# Mutations at a nanobody interface with ThiS

A helical glutamate, flanked by hydrophobic side chains, marked the site on the bacterial thiamine biosynthesis protein ThiS against which a 126-residue nanobody was designed. Nothing was tested at the bench; all structures and effects on binding were computed predictions.

Target sequence: MVLKINGEEKNIYSSINLAELLLELEIVSPHCAVALNQEVVPSSKLKQTKIHDGDNVEIVHAVGGGL

Starting nanobody: QVQLQESGGGLVQAGGSLRLSCAASGNFGSTDVVGWYRQAPGKERELVASIEDPDDTNYADSVKGRFTISRDNAKNTVYLQMNSLKPEDTAVYYCAALKIDAPDGDEYVFTVKIYWGQGTQVTVSS

Co-folded model of the target and the binder:
């Protein structure tokens, strides 16, 4: 399937939910937030939130600098 | 902290089978997703199989019907059964575990960590 991730199209080969997507994308973050189609998804729902072709996923995380 | 150790790699003829094991120290059973990656020489690492708790499994199209991922929580171990192996399956296979660290379970900002094993070589000869 093809997703838009942070505004960039990416091919996704094996993931069907947001938790698997984080693994497939190799996401590592001390402060991570995830939105699916502009709806913020809490940590407890990542495994049960399914993804489909053409979905918009936003992954926000702190990088460097102590933010 | 989780430390991962792969085993079960080796040399096998095309059409053969191998079973990889990923044994963990620490709280492997508390991880959210465990996956097997592979990396052939000169290629990017690709996720070929993943498993969640409960047994929700997913596979890359290239291995569907040939590979089976499974989990034994009592032994703190995840397996990859590889059948009908092809030369193009030749790669270093890595176990990886993703942990979502959200102490209250309903956090909109949370920590994501990935733990990696050192890899095990699988070579499929024609």
């Amino acid at each position: 399937m093809v997703l838009k991730i942070n505004g960039e199209e990416k091919n996704i080969y094996s993931s069907i939910n947001l938790a698997e997507l984080l693994l497939e994308l190799e996401i590592v973050s001390p402060h991570c937030a995830v939105a699916l189609n502009q709806e913020v998804v809490p940590s407890s729902k990542l495994k049960q939130t399914k993804i489909h072709d053409g979905d918009n996923v936003e992954i926000v995380h702190a990088v460097g600098g102590g933010l | 902290q989780v430390q991962l150790q792969e085993s079960g790699g080796g040399l096998v003829q095309a059409g053969g089978s191998l079973r990889l094991s990923c044994a963990a120290s620490g709280n492997f059973g508390s991880t959210d997703v465990v996956g097997w990656y592979r990396q052939a020489p000169g290629k990017e690492r690709e996720l070929v199989a993943s498993i969640e708790d409960p047994d929700d499994t997913n596979y890359a199209d290239s291995v569907k019907g040939r590979f089976t991922i499974s989990r034994d929580n009592a032994k703190n171990t995840v397996y990859l059964q590889m059948n009908s192996l092809k030369p193009e399956d030749t790669a270093v296979y890595y176990c990886a575990a993703l942990k979502i660290d959200a102490p209250d379970g309903d956090e909109y900002v949370f920590t994501v960590k990935i733990y990696w094993g050192q890899g095990t070589q699988v070579t499929v000869s024609s």

Residues were numbered sequentially along each chain, without an antibody numbering scheme. The glutamate, target E20, initially faced binder V33 in CDR1 and E52, D56 and N58 in CDR2. CDR3 ran along target S29 to V34 and V40 to L46. Each candidate carried mutations in the binder and was compared with the parent, the best design at that point.

## The helical face and the CDR3 edge

The E52T+P54E+N58G candidate was predicted to perform better than the starting design and became the parent. In CDR2, E52 had hydrogen-bonded to target N17 but placed its negative charge near target E20, whereas T52 rested against target K47. G58 replaced the asparagine's contacts with a backbone hydrogen bond to E20, E54 stayed peripheral, and binder D53 gained a salt bridge to K47. Relief of charge repulsion was a plausible, though unisolated, cause.

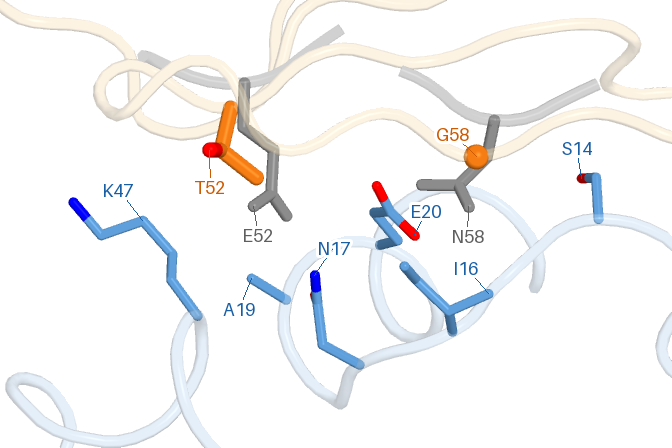
E52T and N58G near target N17, E20 and K47, with old side chains in gray, new ones in orange and target residues in blue. In every panel, a dashed line is a polar contact in that particular model; the text follows the consensus of the predictions, so the two can differ.

Introduced into the parent, Y108W+T111V impaired predicted binding and was dropped. In CDR3, W108 covered target V40, V41 and P42 as tyrosine had. V111 still touched target P30 but lacked the hydroxyl to hydrogen-bond with its backbone, a possible source of the loss.

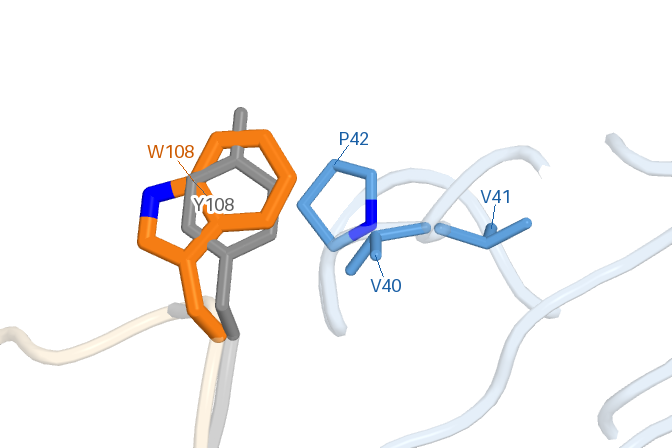
Y108W beside target V40, V41 and P42.

Relative to the parent, V33Y+T57K+I114F made the modelled interaction far weaker. Y33 kept the valine's contacts and reached target N17 and K47, while binder D53 lost its packing against K47. K57 made no lasting contact, and F114 in CDR3 lost target V28. The aromatic rings may have fitted poorly where smaller, branched side chains had sat.

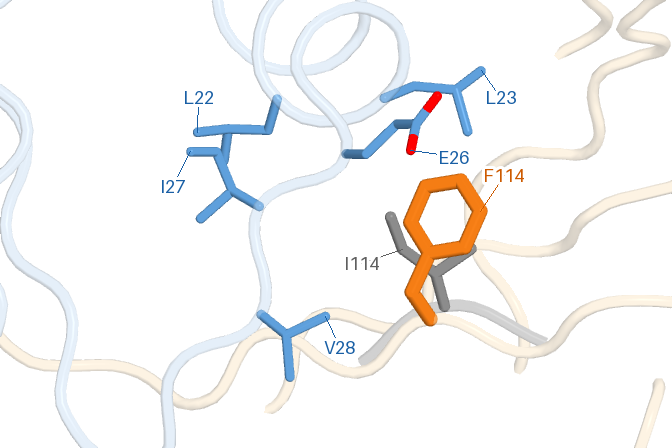
I114F beside target L23, E26 and V28.

Judged against the same parent, D32E+S50G+L98I conferred diminished predicted binding. E32 preserved the salt bridge to target K47, I98 still met target L22 and L23, and binder E54 gained a salt bridge to K47. Glycine, however, removed the hydrogen bond from S50 to target E20, the clearest local loss.

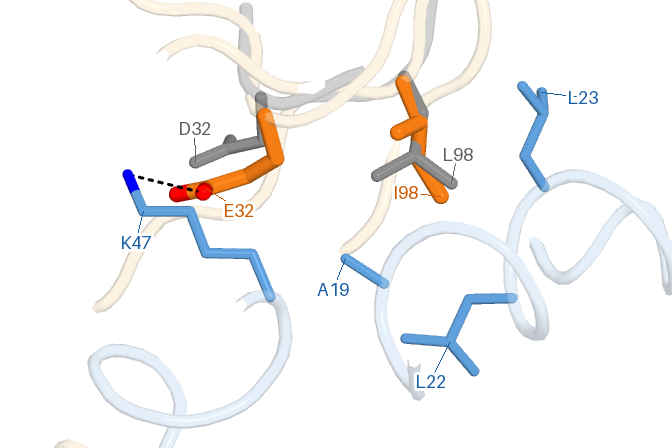
L98I and D32E with target L22, L23 and K47.

## CDR2 and the patch around target C32

The computed outcome of D53S+P103I was a gain in binding, and both mutations were carried forward. S53 exchanged a salt bridge with target K47 for a hydrogen bond. In CDR3, I103 lay against target H31, where proline had made no persistent contact. Binder F110 also reached target L22, and binder V112 reached target I27 and V28, suggesting a more closely seated loop.

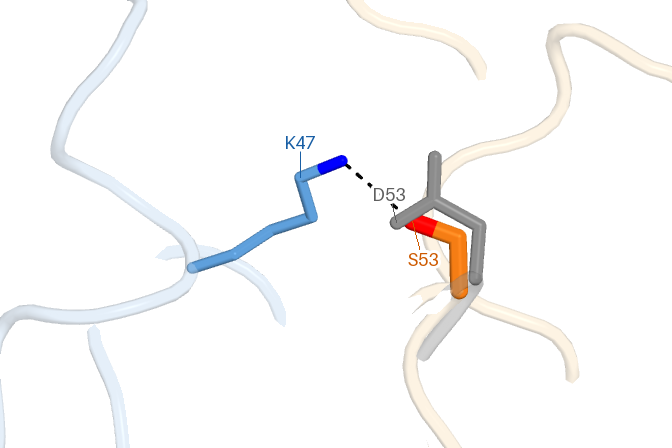
D53S beside target K47.

The S50T+G58E+T111W candidate was predicted to perform worse than this new parent. T50 lost the hydrogen bond to target E20, and W111 lost the one to the backbone of target P30, as V111 had. New contacts from E58 to target S14 and I16 apparently did not compensate, and its charge may have been unwelcome near E20.

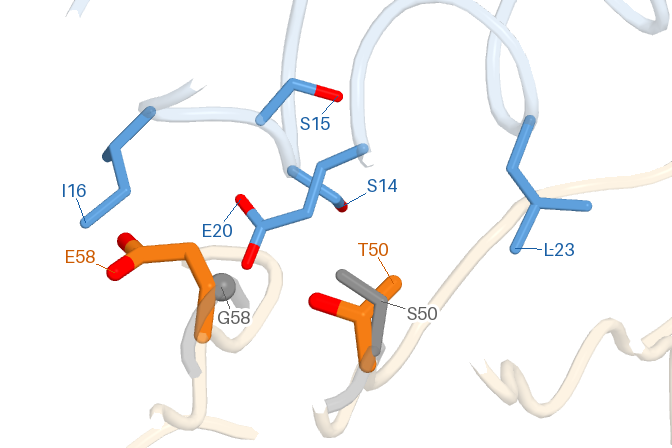
G58E and S50T with target S14, I16 and E20.

Placed in the parent, T52V+V109E+F110Y weakened modelled binding. V52 added contact with target K47, and E109 hydrogen-bonded to target H31. Y110 formed hydrogen bonds to the backbone of target V34 and V41 but lost target L22, while binder S50, S53 and T111 lost their hydrogen bonds. Accommodating the tyrosine hydroxyl may have shifted the wider interface.

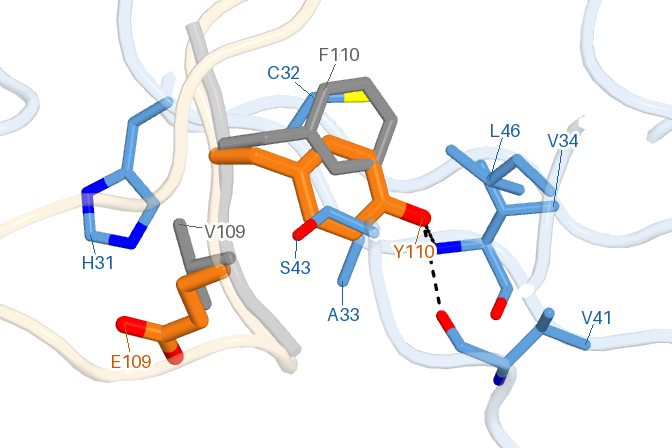
F110Y and V109E among target H31, C32, V34 and V41.

Compared with the parent, S50R+F110W made the predicted interaction weaker. R50 formed a salt bridge with target E20 and a hydrogen bond to the backbone of target S14, and W110 retained the phenylalanine's partners. These contacts did not explain the loss, although either larger side chain might have caused crowding.

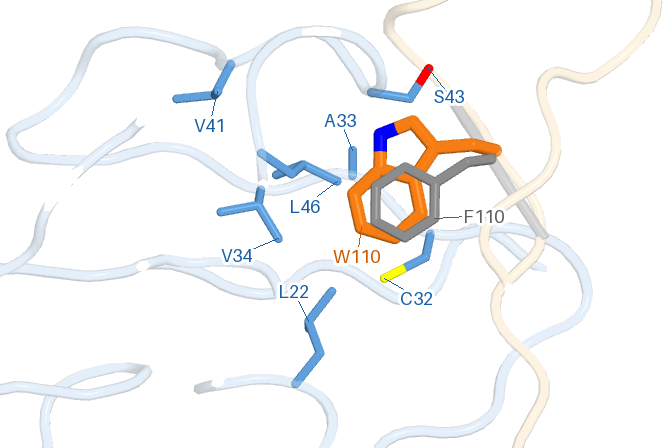
F110W among target L22, C32, V34, S43 and L46.

## The rim near target S14, E20 and H31

V33Q+T57R+Y59Q conferred poorer computed binding than the parent's. Q33 lost the valine's contact with target A19, R57 only grazed target I16, and Q59 lost a backbone hydrogen bond to target S14. Binder T52 also parted from target E20. Together with the Y33 candidate, this suggested that position 33 suited a small hydrophobic residue.

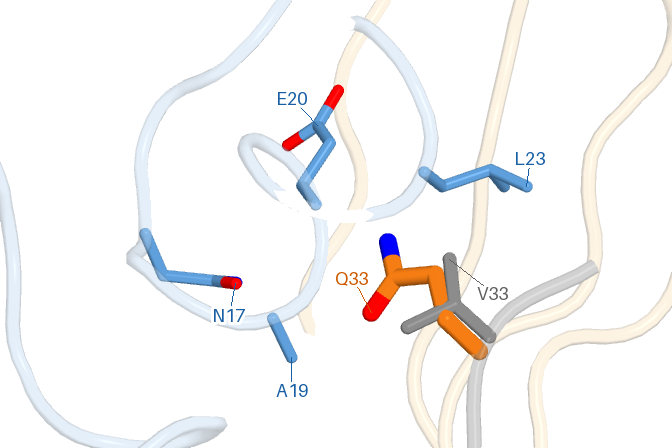
V33Q beside target A19, E20 and L23.

The predicted outcome of D56S+V109E was no real change in binding, so the parent was retained. Position 56 remained marginal to the interface. E109 again hydrogen-bonded to target H31, while binder V112 lost target C32. Tolerance of E109 here pointed toward T52V or F110Y as the source of the earlier loss.

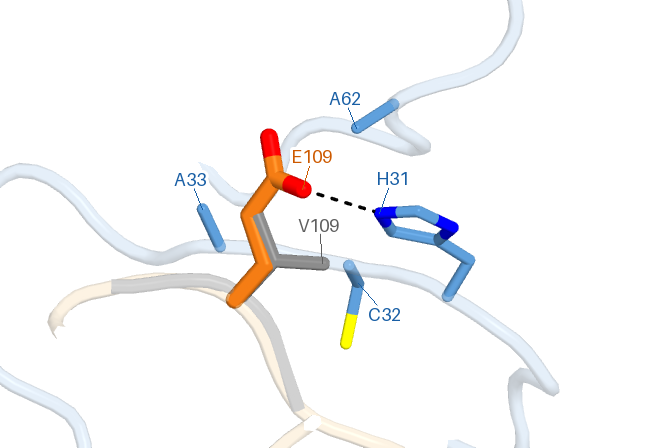
V109E near target H31, C32 and A33.

The V34I+S50Y+E54D candidate fared worse than the parent in the prediction. Binder positions 34 and 54 had little or no target contact before or after. Y50 leaned on target I16 and E20 but lacked the serine's hydrogen bond, plausibly a poor exchange, although an effect of I34 within the nanobody could not be excluded.

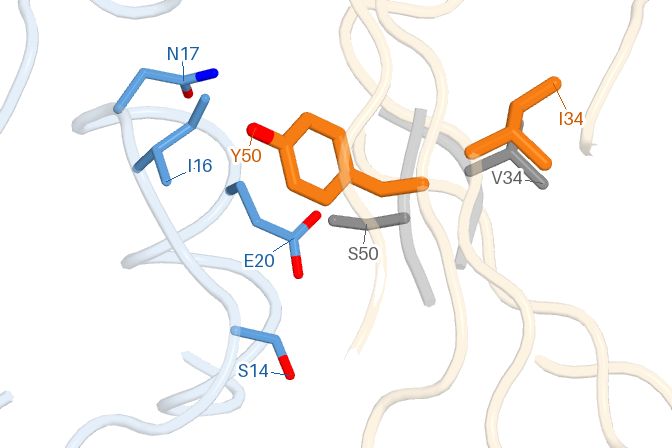
S50Y and V34I with target S14, I16, N17 and E20.

Swapped into the parent, T31I+Y59I boosted predicted binding, and this candidate became the parent. Position 31 in CDR1 made no sustained target contact with either residue. I59 gave up the backbone hydrogen bond to target S14 and only brushed target Y13 and S14, much as Q59 had. Direct contacts therefore left the gain unexplained.

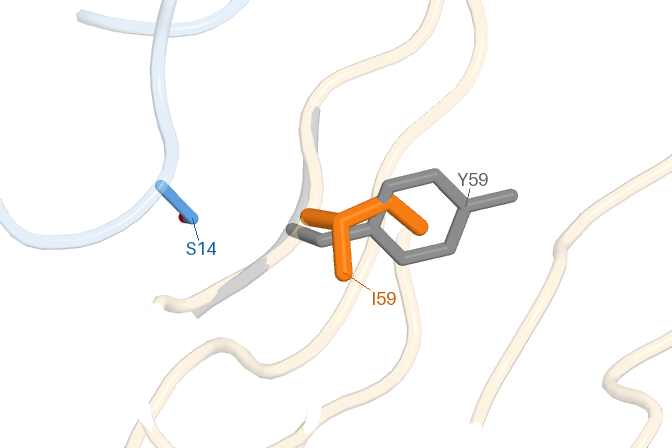
Y59I beside target S14.

## The surfaces near target H31, S43 and N17

Relative to the new parent, A102P+V109G made the modelled interaction neither stronger nor weaker and was not kept. P102, like alanine, only skimmed target S43, and G109 surrendered most of the contact with target H31. Binder D106 gained a hydrogen bond to H31, perhaps offsetting this and the contacts lost by binder Y37 and V112.

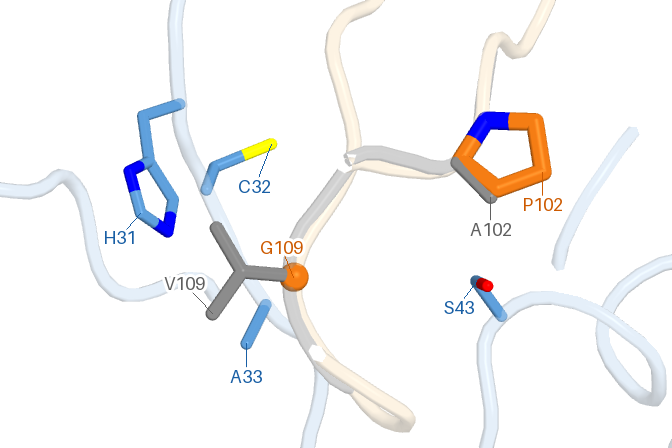
V109G and A102P near target H31, C32, A33 and S43.

Judged against the parent, F28I+A102P conferred no change in predicted binding and was also set aside. Position 28 in CDR1 stayed out of the interface and position 102 at its margin, consistent with the neutral result.

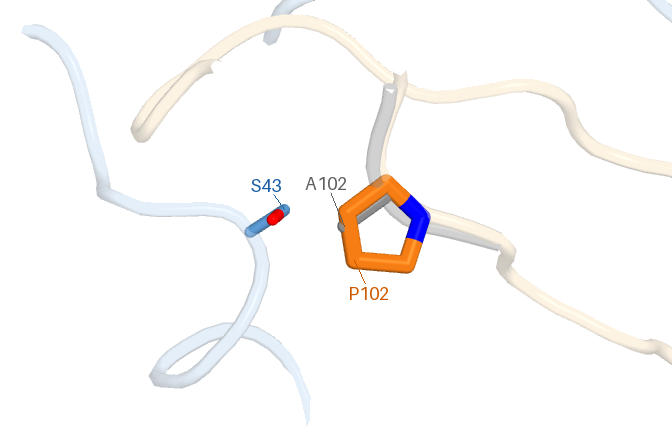
A102P beside target S43.

The computed outcome of S50T+T52D was a loss of binding. T50 kept the hydrogen bond to target E20 this time. D52 traded the threonine's contacts with target E20 and K47 for a hydrogen bond to target N17, returning a negative charge to the vicinity of E20, and binder G58 lost its hydrogen bond to that glutamate. The resemblance to the original E52 supported charge repulsion as an explanation.

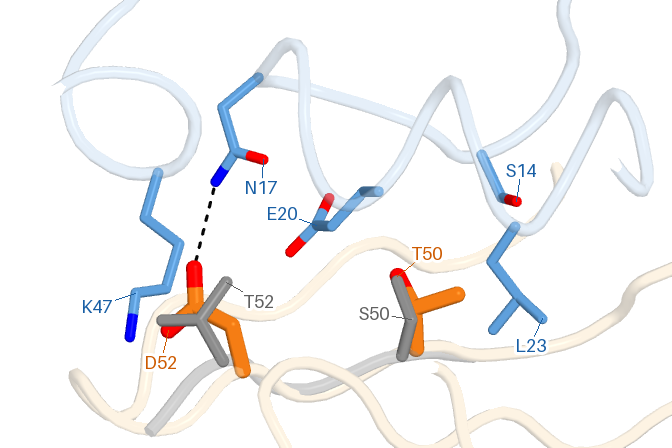
T52D and S50T with target N17, E20 and K47.

The T57R+A102Q+V109F candidate was predicted to perform on par with the parent and was not adopted. R57 and Q102 remained peripheral. F109 extended from target H31 to C32, A33 and L67, while binder V112 lost C32, so the broader contact brought no evident benefit.

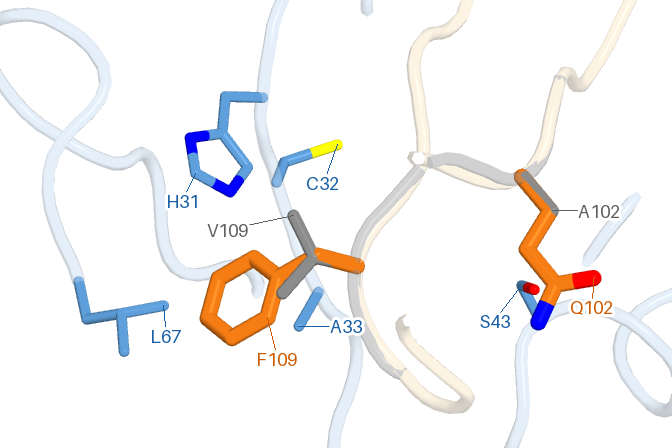
V109F and A102Q with target H31, C32, A33, S43 and L67.

## The interface as a whole

The best design carried T31I+E52T+D53S+P54E+N58G+Y59I+P103I. It was predicted to bind far better than the starting nanobody, and its interface was modelled with confidence.

Final nanobody: QVQLQESGGGLVQAGGSLRLSCAASGNFGSIDVVGWYRQAPGKERELVASITSEDDTGIADSVKGRFTISRDNAKNTVYLQMNSLKPEDTAVYYCAALKIDAIDGDEYVFTVKIYWGQGTQVTVSS

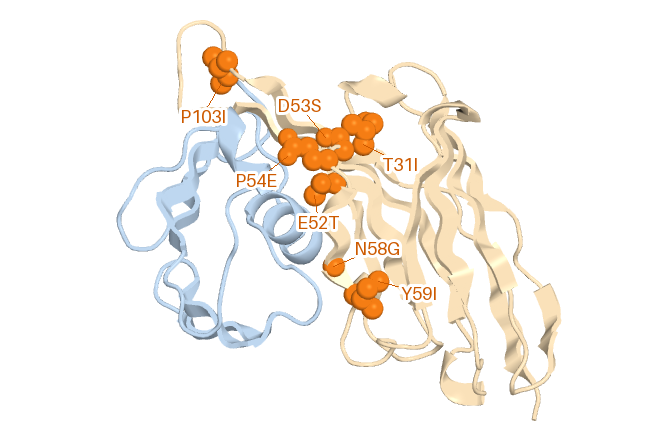
The final complex, with the target in pale blue, the binder in pale orange and side chains that differ from the start as orange spheres.

Because mutations were tested in groups, preferences at single positions remained inferences. The predictions favored a largely hydrophobic CDR3, with F110 against target L22, C32, V34 and L46, Y108 over target V40 to P42, I103 on target H31, and aliphatic L98, V112 and I114 along target L22 to V28. Backbone hydrogen bonds from binder E107, F110 and V112, together with the T111 hydroxyl, secured the loop. Framework Y37, R45 and W116 met target E26 but were never varied.

Around target E20, the predictions favored small, uncharged binder residues: V33, S50, T52 and G58. Target K47 was served by an acid at binder position 32 and a serine at 53. Isoleucines at 31 and 59 were favored together for no visible reason, and positions 102 and 109 tolerated varied side chains. The binder changes to avoid, judging by the candidates predicted to bind less well, were an acid at 52 or 58, replacement of S50, loss of the hydroxyl at 111, and larger side chains at 33, 110 or 114.